Nanobody design against a gammaproteobacterial alpha/beta superfamily hydrolase

This site on an alpha/beta superfamily hydrolase from Gammaproteobacteria mixes acidic and hydrophobic side chains along a helix and its neighboring loops. A binder has to cover the nonpolar surface without stripping water from carboxylates that it cannot pair. All structures and binding outcomes described here were predicted by computation, and none was measured in a laboratory.

Target sequence: MTTTVCFAHGKESGPWGRKISALADVARQRGLAVMSPDYRFTMDPDERVAHLLGQHLPPGDNLILVGSSMGGYVSAVASGTLRPRGLFLLAPAVDIPGYPGDTTPRAGLTEVVHGWHDTIIPPETVVGWAQRHTVRLHLVDSEHTLTDHIEWLCRAFDAFLTETGAGKA

Starting nanobody sequence: QVQLQESGGGLVQAGGSLRLSCAASGTSLSTYLNGWYRQAPGKERELVAGISKDDNVIYADSVKSRFTISRDNAKNTVYLQMNSLKPEDTAVYYCAAFRAGRGVEFYWGQGTQVTVSS

Modelled complex:
């Protein structure tokens, strides 16, 4: 059964921005299926969780969730239900006001990338979250979008996919 | 005990129209993301139309401009108006109500058959 990588974009972005498109290419090069639902019809993060859960997705052993910012929150909360093989989070909106859902990651492997200079989601908040859940965290010299690190993100994501056993490099 | 009951399906000629209804009991639909999904034989279930709690809508590309989702909160009912029907619209149509927050809730109806003949 083919593993699917499902992307969740951020609050102000769309399903196929630069970052998601680059990561989708990494997944496609491994023969993985890719989807990126359009969440732009709502700015309510919990309604975005509901939208993800309404998608037709493969069983958790064949599912990898990738979420950015608000999409990181959405993917983390949804992991409680979907139990994905992998959860890859970019600047996730975890442990901040206005995001009341349970972000406990329930995945085979969870990895987070965050910027030291992120002024939207403070790095200390994500450090605390990652420590509490004992997940892998990369802090890089970047800001909230991480767009000055896209090549590095692609390499990190490729390594992550190897660790989950998804597709061939 | 949230229950969703679809009605309004049936057999219709291509070019015709149908209106599906989804009546809810056990909760108020006004706080949910409501949607219509369909599953054709041999295919995966797909989103047809969704309506947010703030009445923003989303449509599958294949039904855009032909289908309209709406909600009547006073009747606790979600509708799908289907115009200019095509044989490829033939499917079982499901009503859904989803909500997240403190917990995750998702409810599905039992489905109603829509068959579009040439």
């Amino acid at each position: 059964m083919t593993t699917t990588v499902c992307f969740a974009h951020g609050k102000e972005s769309g399903p196929w921005g630069r970052k998601i498109s680059a990561l989708a290419d990494v997944a496609r090069q491994r023969g993985l299926a890719v989807m990126s639902p359009d969440y732009r019809f709502t700015m309510d993060p919990d309604e975005r969780v509901a939208h993800l859960l309404g998608q037709h997705l493969p069983p958790g052993d064949n599912l990898i969730l990738v979420g950015s910012s608000m999409g990181g929150y959405v993917s983390a909360v949804a992991s409680g239900t979907l139990r994905p093989r992998g959860l890859f989070l970019l600047a996730p909106a975890v442990d901040i006001p206005g995001y009341p859902g349970d972000t406990t990651p329930r995945a085979g492997l969870t990895e987070v990338v965050h910027g030291w200079h992120d002024t939207i989601i403070p790095p200390e908040t994500v450090v605390g979250w990652a420590q509490r859940h004992t997940v892998r965290l990369h802090l890089v010299d970047s800001e909230h979008t991480l767009t000055d690190h896209i090549e590095w993100l692609c390499r990190a994501f490729d390594a992550f996919l190897t660790e989950t056993g998804a597709g061939k490099a | 005990q949230v229950q969703l009951q679809e009605s309004g399906g049936g057999l219709v000629q291509a070019g015709g129209s149908l209106r599906l209804s989804c009546a809810a009991s056990g909760t108020s639909l006004s706080t949910y993301l409501n949607g219509w999904y369909r599953q054709a034989p041999g295919k995966e279930r797909e989103l047809v139309a969704g309506i947010s709690k703030d009445d923003n809508v989303i449509y599958a590309d294949s039904v855009k401009s032909r289908f309209t989702i709406s909600r009547d909160n006073a009747k606790n009912t979600v509708y799908l108006q289907m115009n200019s029907l095509k044989p490829e619209d033939t499917a079982v149509y499901y009503c859904a109500a989803f909500r997240a927050g403190r917990g995750v809730e998702f409810y599905w109806g039992q489905g109603t058959q829509v068959t579009v003949s040439s």

Residues are numbered sequentially along each chain, not by an antibody scheme. In the starting model, the nanobody's Leu33 in CDR1 and Ser52, Asn56 and Ile58 in CDR2 gathered around target Phe41, while its Lys53 formed salt bridges with target Asp44 and Glu47. CDR3 lay along the target helix from Asp46 to Gly54, and framework Glu44 met target His56. Each trial mutated the best design so far, called the working design, and was compared with it.

Trial 1 combined N56Y in CDR2 with G101Y in CDR3. Asn56 had hydrogen-bonded to the backbone of target Phe41, and the binder's Gly101 had grazed the target's Asp46 and Gly101. The variant was predicted to bind far worse and was dropped. It could not be placed reliably on the target, so neither tyrosine could be singled out as the cause.

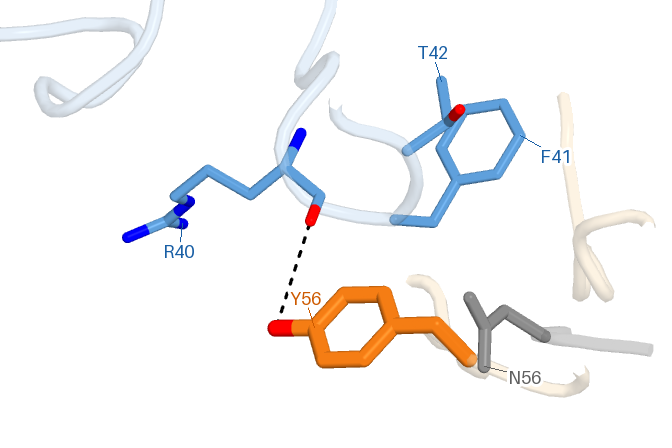
N56Y is shown near target Arg40, Phe41 and Thr42, with the old side chain gray, the new one orange and target residues blue. Throughout, dashed lines are the polar contacts of just the one model drawn; some don't hold up in repeat predictions, and the text doesn't count them.

Trial 2 made A100H in CDR3, where alanine had rested against target Asp46 and Val49. The mutation was predicted to weaken binding greatly and was not kept. Histidine hydrogen-bonded to target Asp46 and touched Val49 and Val77, while binder Asn56 gained packing against target Phe41. The cost of accommodating a larger, polar ring may have outweighed these additions.

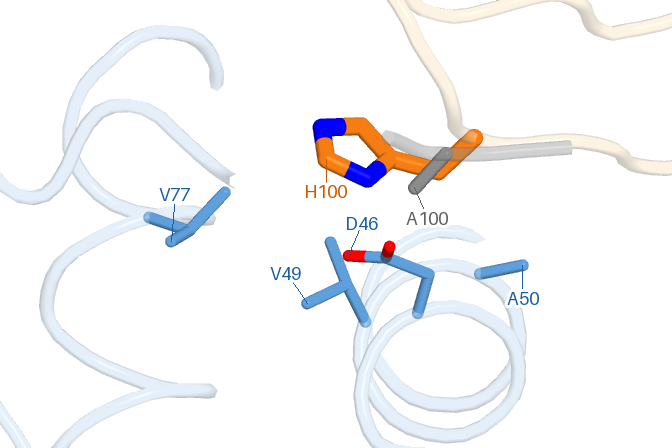
A100H is shown with target Asp46, Val49, Ala50 and Val77.

Trial 3 paired S52D in CDR2 with F98L in CDR3. Ser52 had contacted target Phe41, and Phe98 had lain over target Ala50 and Gly54. The pair underperformed severely in silico and was discarded. No dependable binding geometry emerged. A carboxylate beside an aromatic ring on an acidic surface could be unfavorable, but this trial did not separate the mutations.

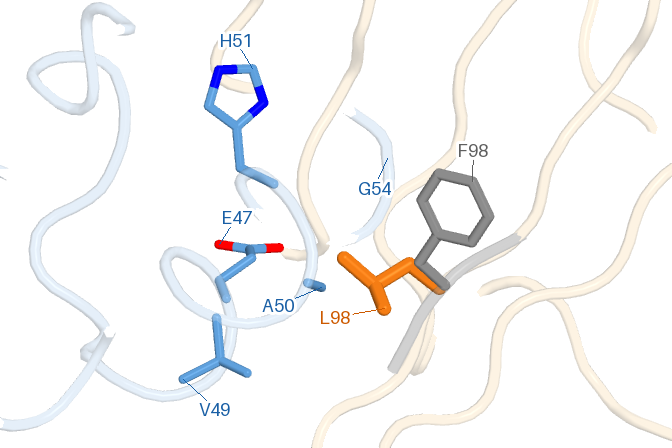
F98L is shown with the variant laid onto the earlier design's pose, near target Glu47, Val49, Ala50, His51 and Gly54.

Trial 4 introduced G101N at the CDR3 glycine that had skimmed target Asp46 and Gly101. It was expected to reduce affinity, so the starting sequence remained the working design. Asparagine only brushed target Pro100, and the nanobody shifted. Binder Phe98 gained contact with target Val49 and Leu53, but binder Leu33 left target His51, and binder Ser52 and Asn56 lost their respective packing and hydrogen bond with target Phe41. Those distant losses probably mattered more than the gain.

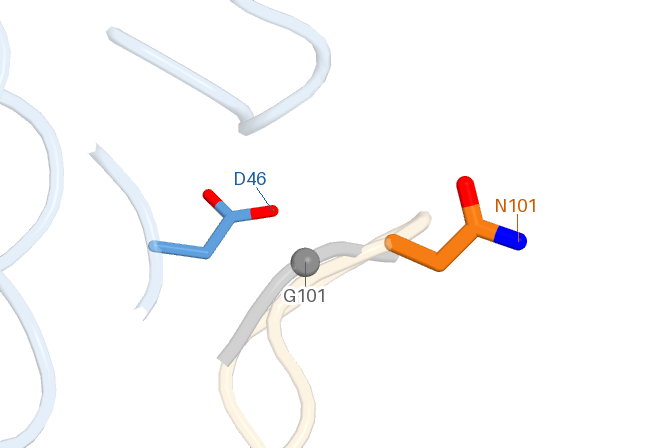
G101N is shown beside target Asp46.

Trial 5 combined D55G in CDR2 with F106Q in CDR3, replacing residues that had no steady contact with the target. The variant was predicted to bind better and became the working design. Gly55 still made no steady contact, and Gln106 lightly touched target Leu53 and Thr81. Removing a negative charge near an acidic target might have helped, as might replacing an unengaged aromatic ring, but the sparse contacts did not settle the credit.

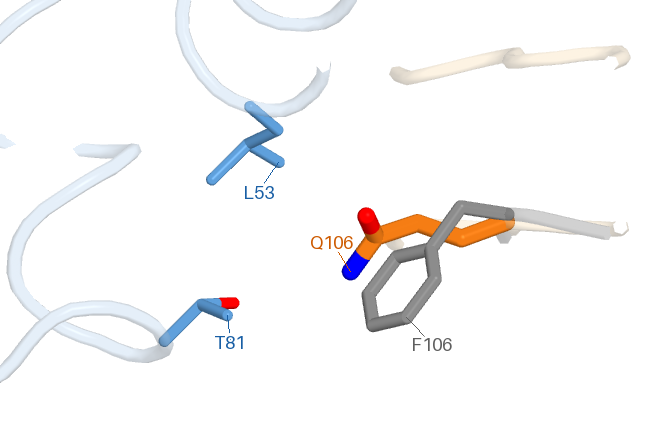
F106Q is shown with target Leu53 and Thr81.

Trial 6 made K53H in CDR2 and G101E in CDR3. In the working design, Lys53 had a salt bridge to target Asp44 and a hydrogen bond from its backbone to target Glu47. Binder Gly101 had faint contact with target Asp46, Pro100, Gly101 and Asp102. The pair was predicted to destabilize the complex greatly and was rejected. His53 packed against and hydrogen-bonded to target Asp44 and Glu47 without a salt bridge, and Glu101 grazed target Asp46. Losing a positive charge while adding a negative one plausibly suited this acidic surface poorly, although each mutation's share was unknown.

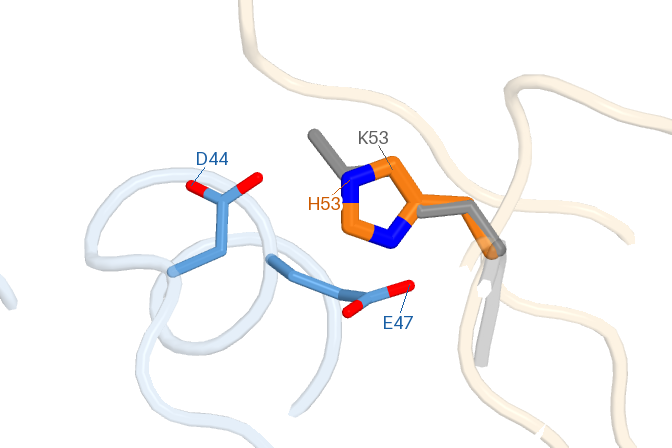
K53H is shown with target Asp44 and Glu47.

Trial 7 tested A100N at the CDR3 alanine lying against target Asp46 and Val49. It underperformed by a wide margin in silico, and alanine stayed. Asparagine preserved that packing and added a hydrogen bond to target Asp46. As with histidine, the bond may not have repaid the cost of fitting and desolvating a larger polar group.

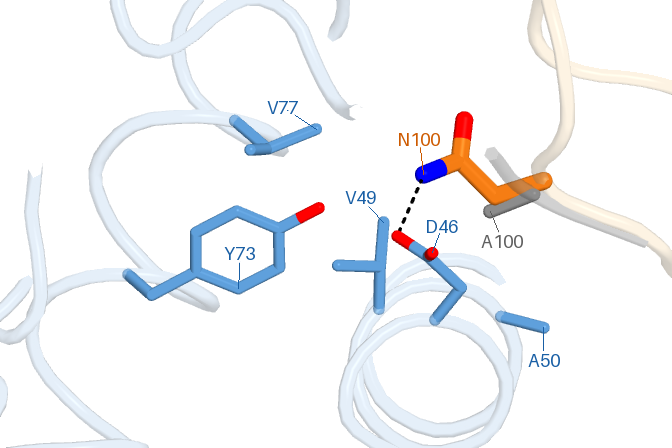
A100N is shown among target Asp46, Val49, Ala50, Tyr73 and Val77.

Trial 8 joined I58F in CDR2 to A100H in CDR3. Ile58 had leaned on target Phe41, and Ala100 on target Asp46 and Val49. The combination was expected to reduce affinity sharply and was set aside. Phe58 reached target His51 as well as Phe41, His100 again hydrogen-bonded to target Asp46 and reached Val77, and binder Phe98 lost target Ala50. Since A100H had fared poorly alone, it could have accounted for the result, leaving the effect of I58F uncertain.

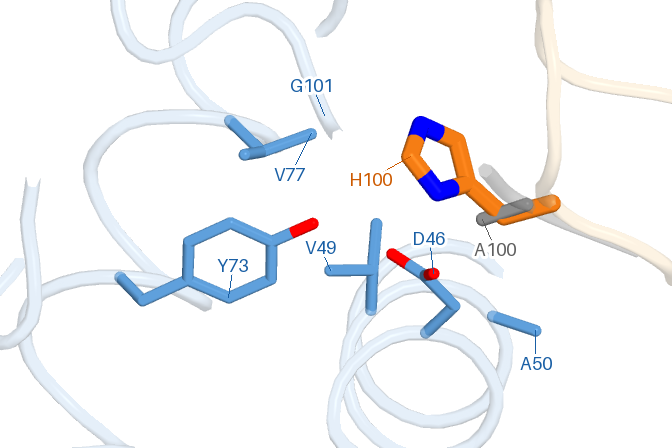
A100H is shown with target Asp46, Val49, Ala50, Tyr73, Val77 and Gly101.

Trial 9 made S52F at the CDR2 serine adjoining target Phe41. The variant was predicted to bind much worse and was not retained. The new ring touched target Phe41, Glu47 and His51. Binder Tyr37 gained a hydrogen bond to the backbone of target Gly54, and binder Phe98 reached target Leu53. However, binder Leu33 lost target Phe41, and binder Asp54 came close to target Glu47. The bulky ring probably disturbed existing packing and brought like charges together.

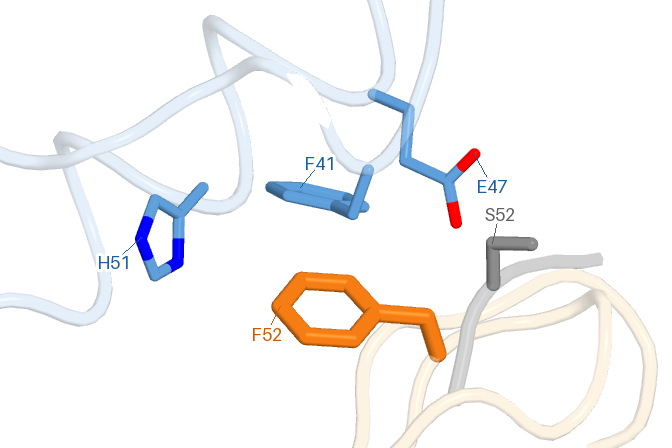
S52F is shown with target Phe41, Glu47 and His51.

Trial 10 combined K53R and I58L in CDR2, where Lys53 had engaged target Asp44 and Glu47 and Ile58 had contacted target Phe41. The mutations were predicted to weaken binding, and neither was kept. Arginine formed salt bridges with target Asp44 and Glu47 and retained the backbone hydrogen bond, while leucine still met target Phe41. These contacts did not explain the decline.

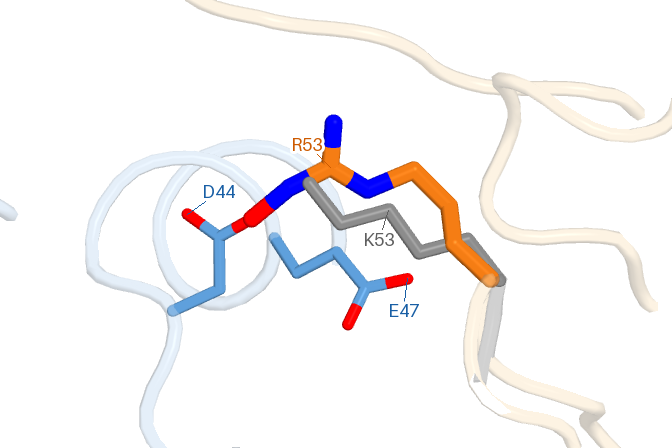
K53R is shown beside target Asp44 and Glu47.

Trial 11 introduced G101Q at the CDR3 glycine bordering target Asp46 and the target loop from Pro100 to Asp102. It underperformed the working design in silico and was dropped. Glutamine retained only a glancing contact with target Asp46. Together with G101N, this suggested that the position favored glycine's small size or backbone freedom.

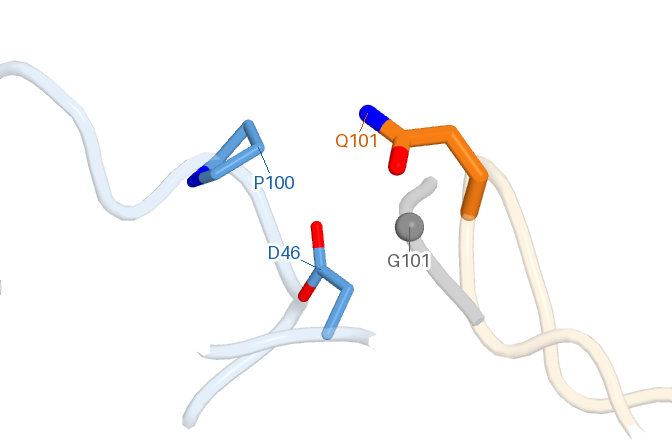
G101Q is shown with target Asp46 and Pro100.

Trial 12 paired L33N in CDR1 with A100Y in CDR3. Leu33 had nestled among target Phe41, Glu47, Ala50 and His51, and Ala100 had met target Asp46 and Val49. The pair was predicted to destabilize the complex severely and was discarded. No trustworthy bound arrangement was found. Lost hydrophobic packing at binder position 33 and crowding at position 100 were both plausible causes.

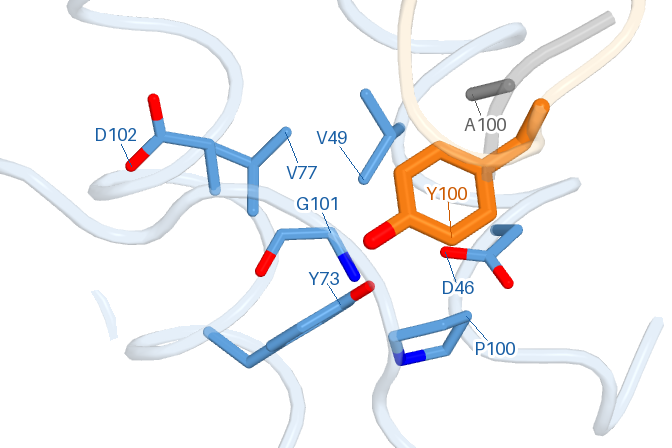
A100Y is shown with the variant laid onto the earlier design's pose, near target residues including Asp46, Val49, Tyr73 and Val77.

Trial 13 made V104I in CDR3, where valine had touched target Leu53. The mutation was predicted to strengthen binding and joined D55G and F106Q in the working design. Isoleucine stayed against target Leu53, binder Gln106 gained a hydrogen bond to that residue's backbone, and binder Asn56 added packing against target Phe41. The extra carbon probably improved the hydrophobic fit and let the nanobody settle against the helix.

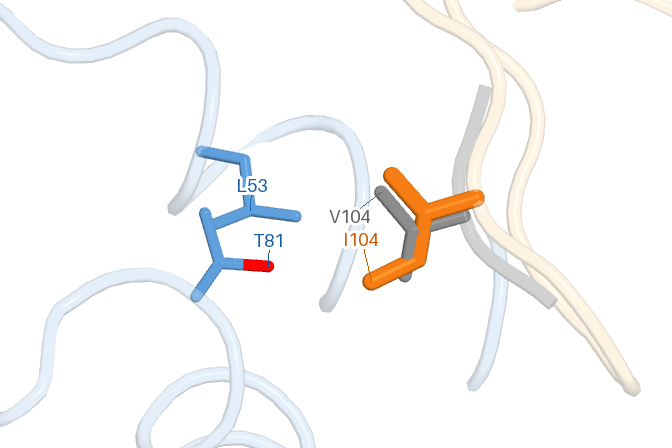
V104I is shown with target Leu53 and Thr81.

Trial 14 tested L33V at the CDR1 leucine spanning target Phe41, Glu47, Ala50 and His51. It was expected to reduce affinity greatly, so leucine remained. Valine kept target Glu47 and Ala50 but no longer reached Phe41 or His51, and binder Lys53 lost packing against target Asp44. Hydrophobicity alone was apparently insufficient without leucine's reach.

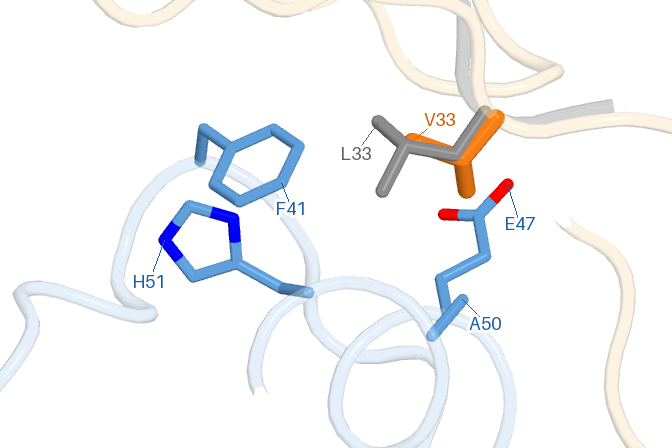
L33V is shown among target Phe41, Glu47, Ala50 and His51.

Trial 15 made F98L alone, replacing the CDR3 ring that had covered target Ala50 and Gly54. The variant outperformed the working design in silico and replaced it. Leucine contacted only target Ala50, and binder Gln106 lost its hydrogen bond to the backbone of target Leu53, so the contacts did not explain the gain. A smaller hydrophobic group may have fitted the helix more easily. The result pointed to S52D as the likelier liability in trial 3, although the surrounding sequence had since changed.

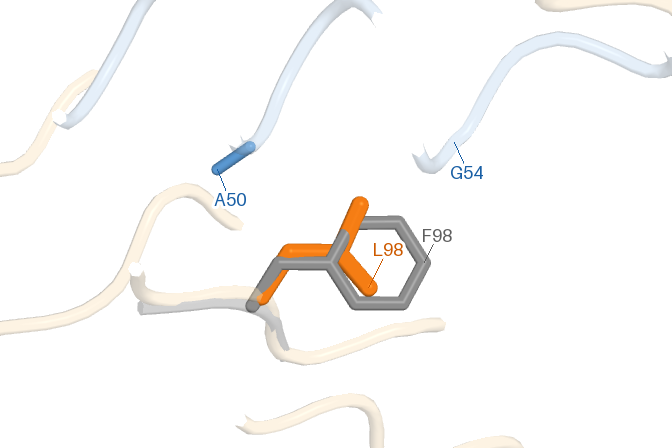
F98L is shown with target Ala50 and Gly54.

The best design overall carried D55G, F98L, V104I and F106Q. It was predicted to bind far better than the starting nanobody, and its interface was modelled with confidence.

Final nanobody sequence: QVQLQESGGGLVQAGGSLRLSCAASGTSLSTYLNGWYRQAPGKERELVAGISKDGNVIYADSVKSRFTISRDNAKNTVYLQMNSLKPEDTAVYYCAALRAGRGIEQYWGQGTQVTVSS

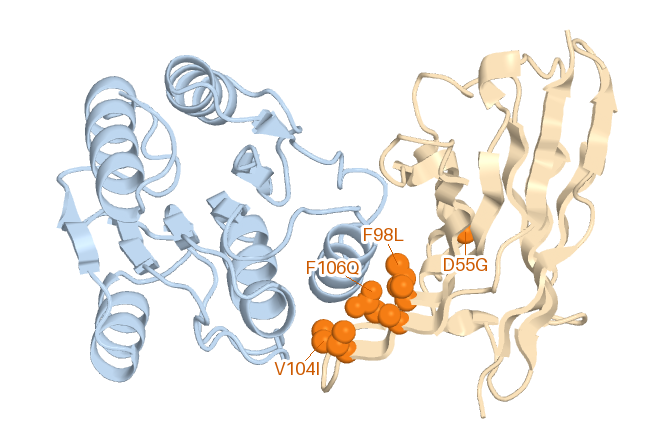
The whole final complex is shown with the target pale blue, the binder pale orange and the side chains that differ from the start as orange spheres.

The predictions favored a binder that surrounded target Phe41 and laid modest hydrophobic side chains along the adjacent helix. Around Phe41, that meant the reach of binder Leu33, a small Ser52, and Asn56 bonding to the target backbone with Ile58 alongside, though the last two were never changed alone. Binder Lys53 supplied a positive charge for target Asp44. Along the helix, the preferred CDR3 residues were Leu98 against target Ala50, Ala100 against target Asp46 and Val49, and Ile104 against target Leu53, with glycine kept at binder position 101. Binder Gly55 and Gln106 were supported only as a pair. Framework Tyr37, Glu44 and Arg45 met the target around Gly54 and His56 but went untested.

The predictions disfavored shortening binder Leu33, placing a bulky ring at position 52, putting larger polar side chains at positions 100 or 101 and, less certainly, adding negative charge near the target's carboxylates. They favored side chains that fitted the existing interface over larger ones that merely added contacts or hydrogen bonds.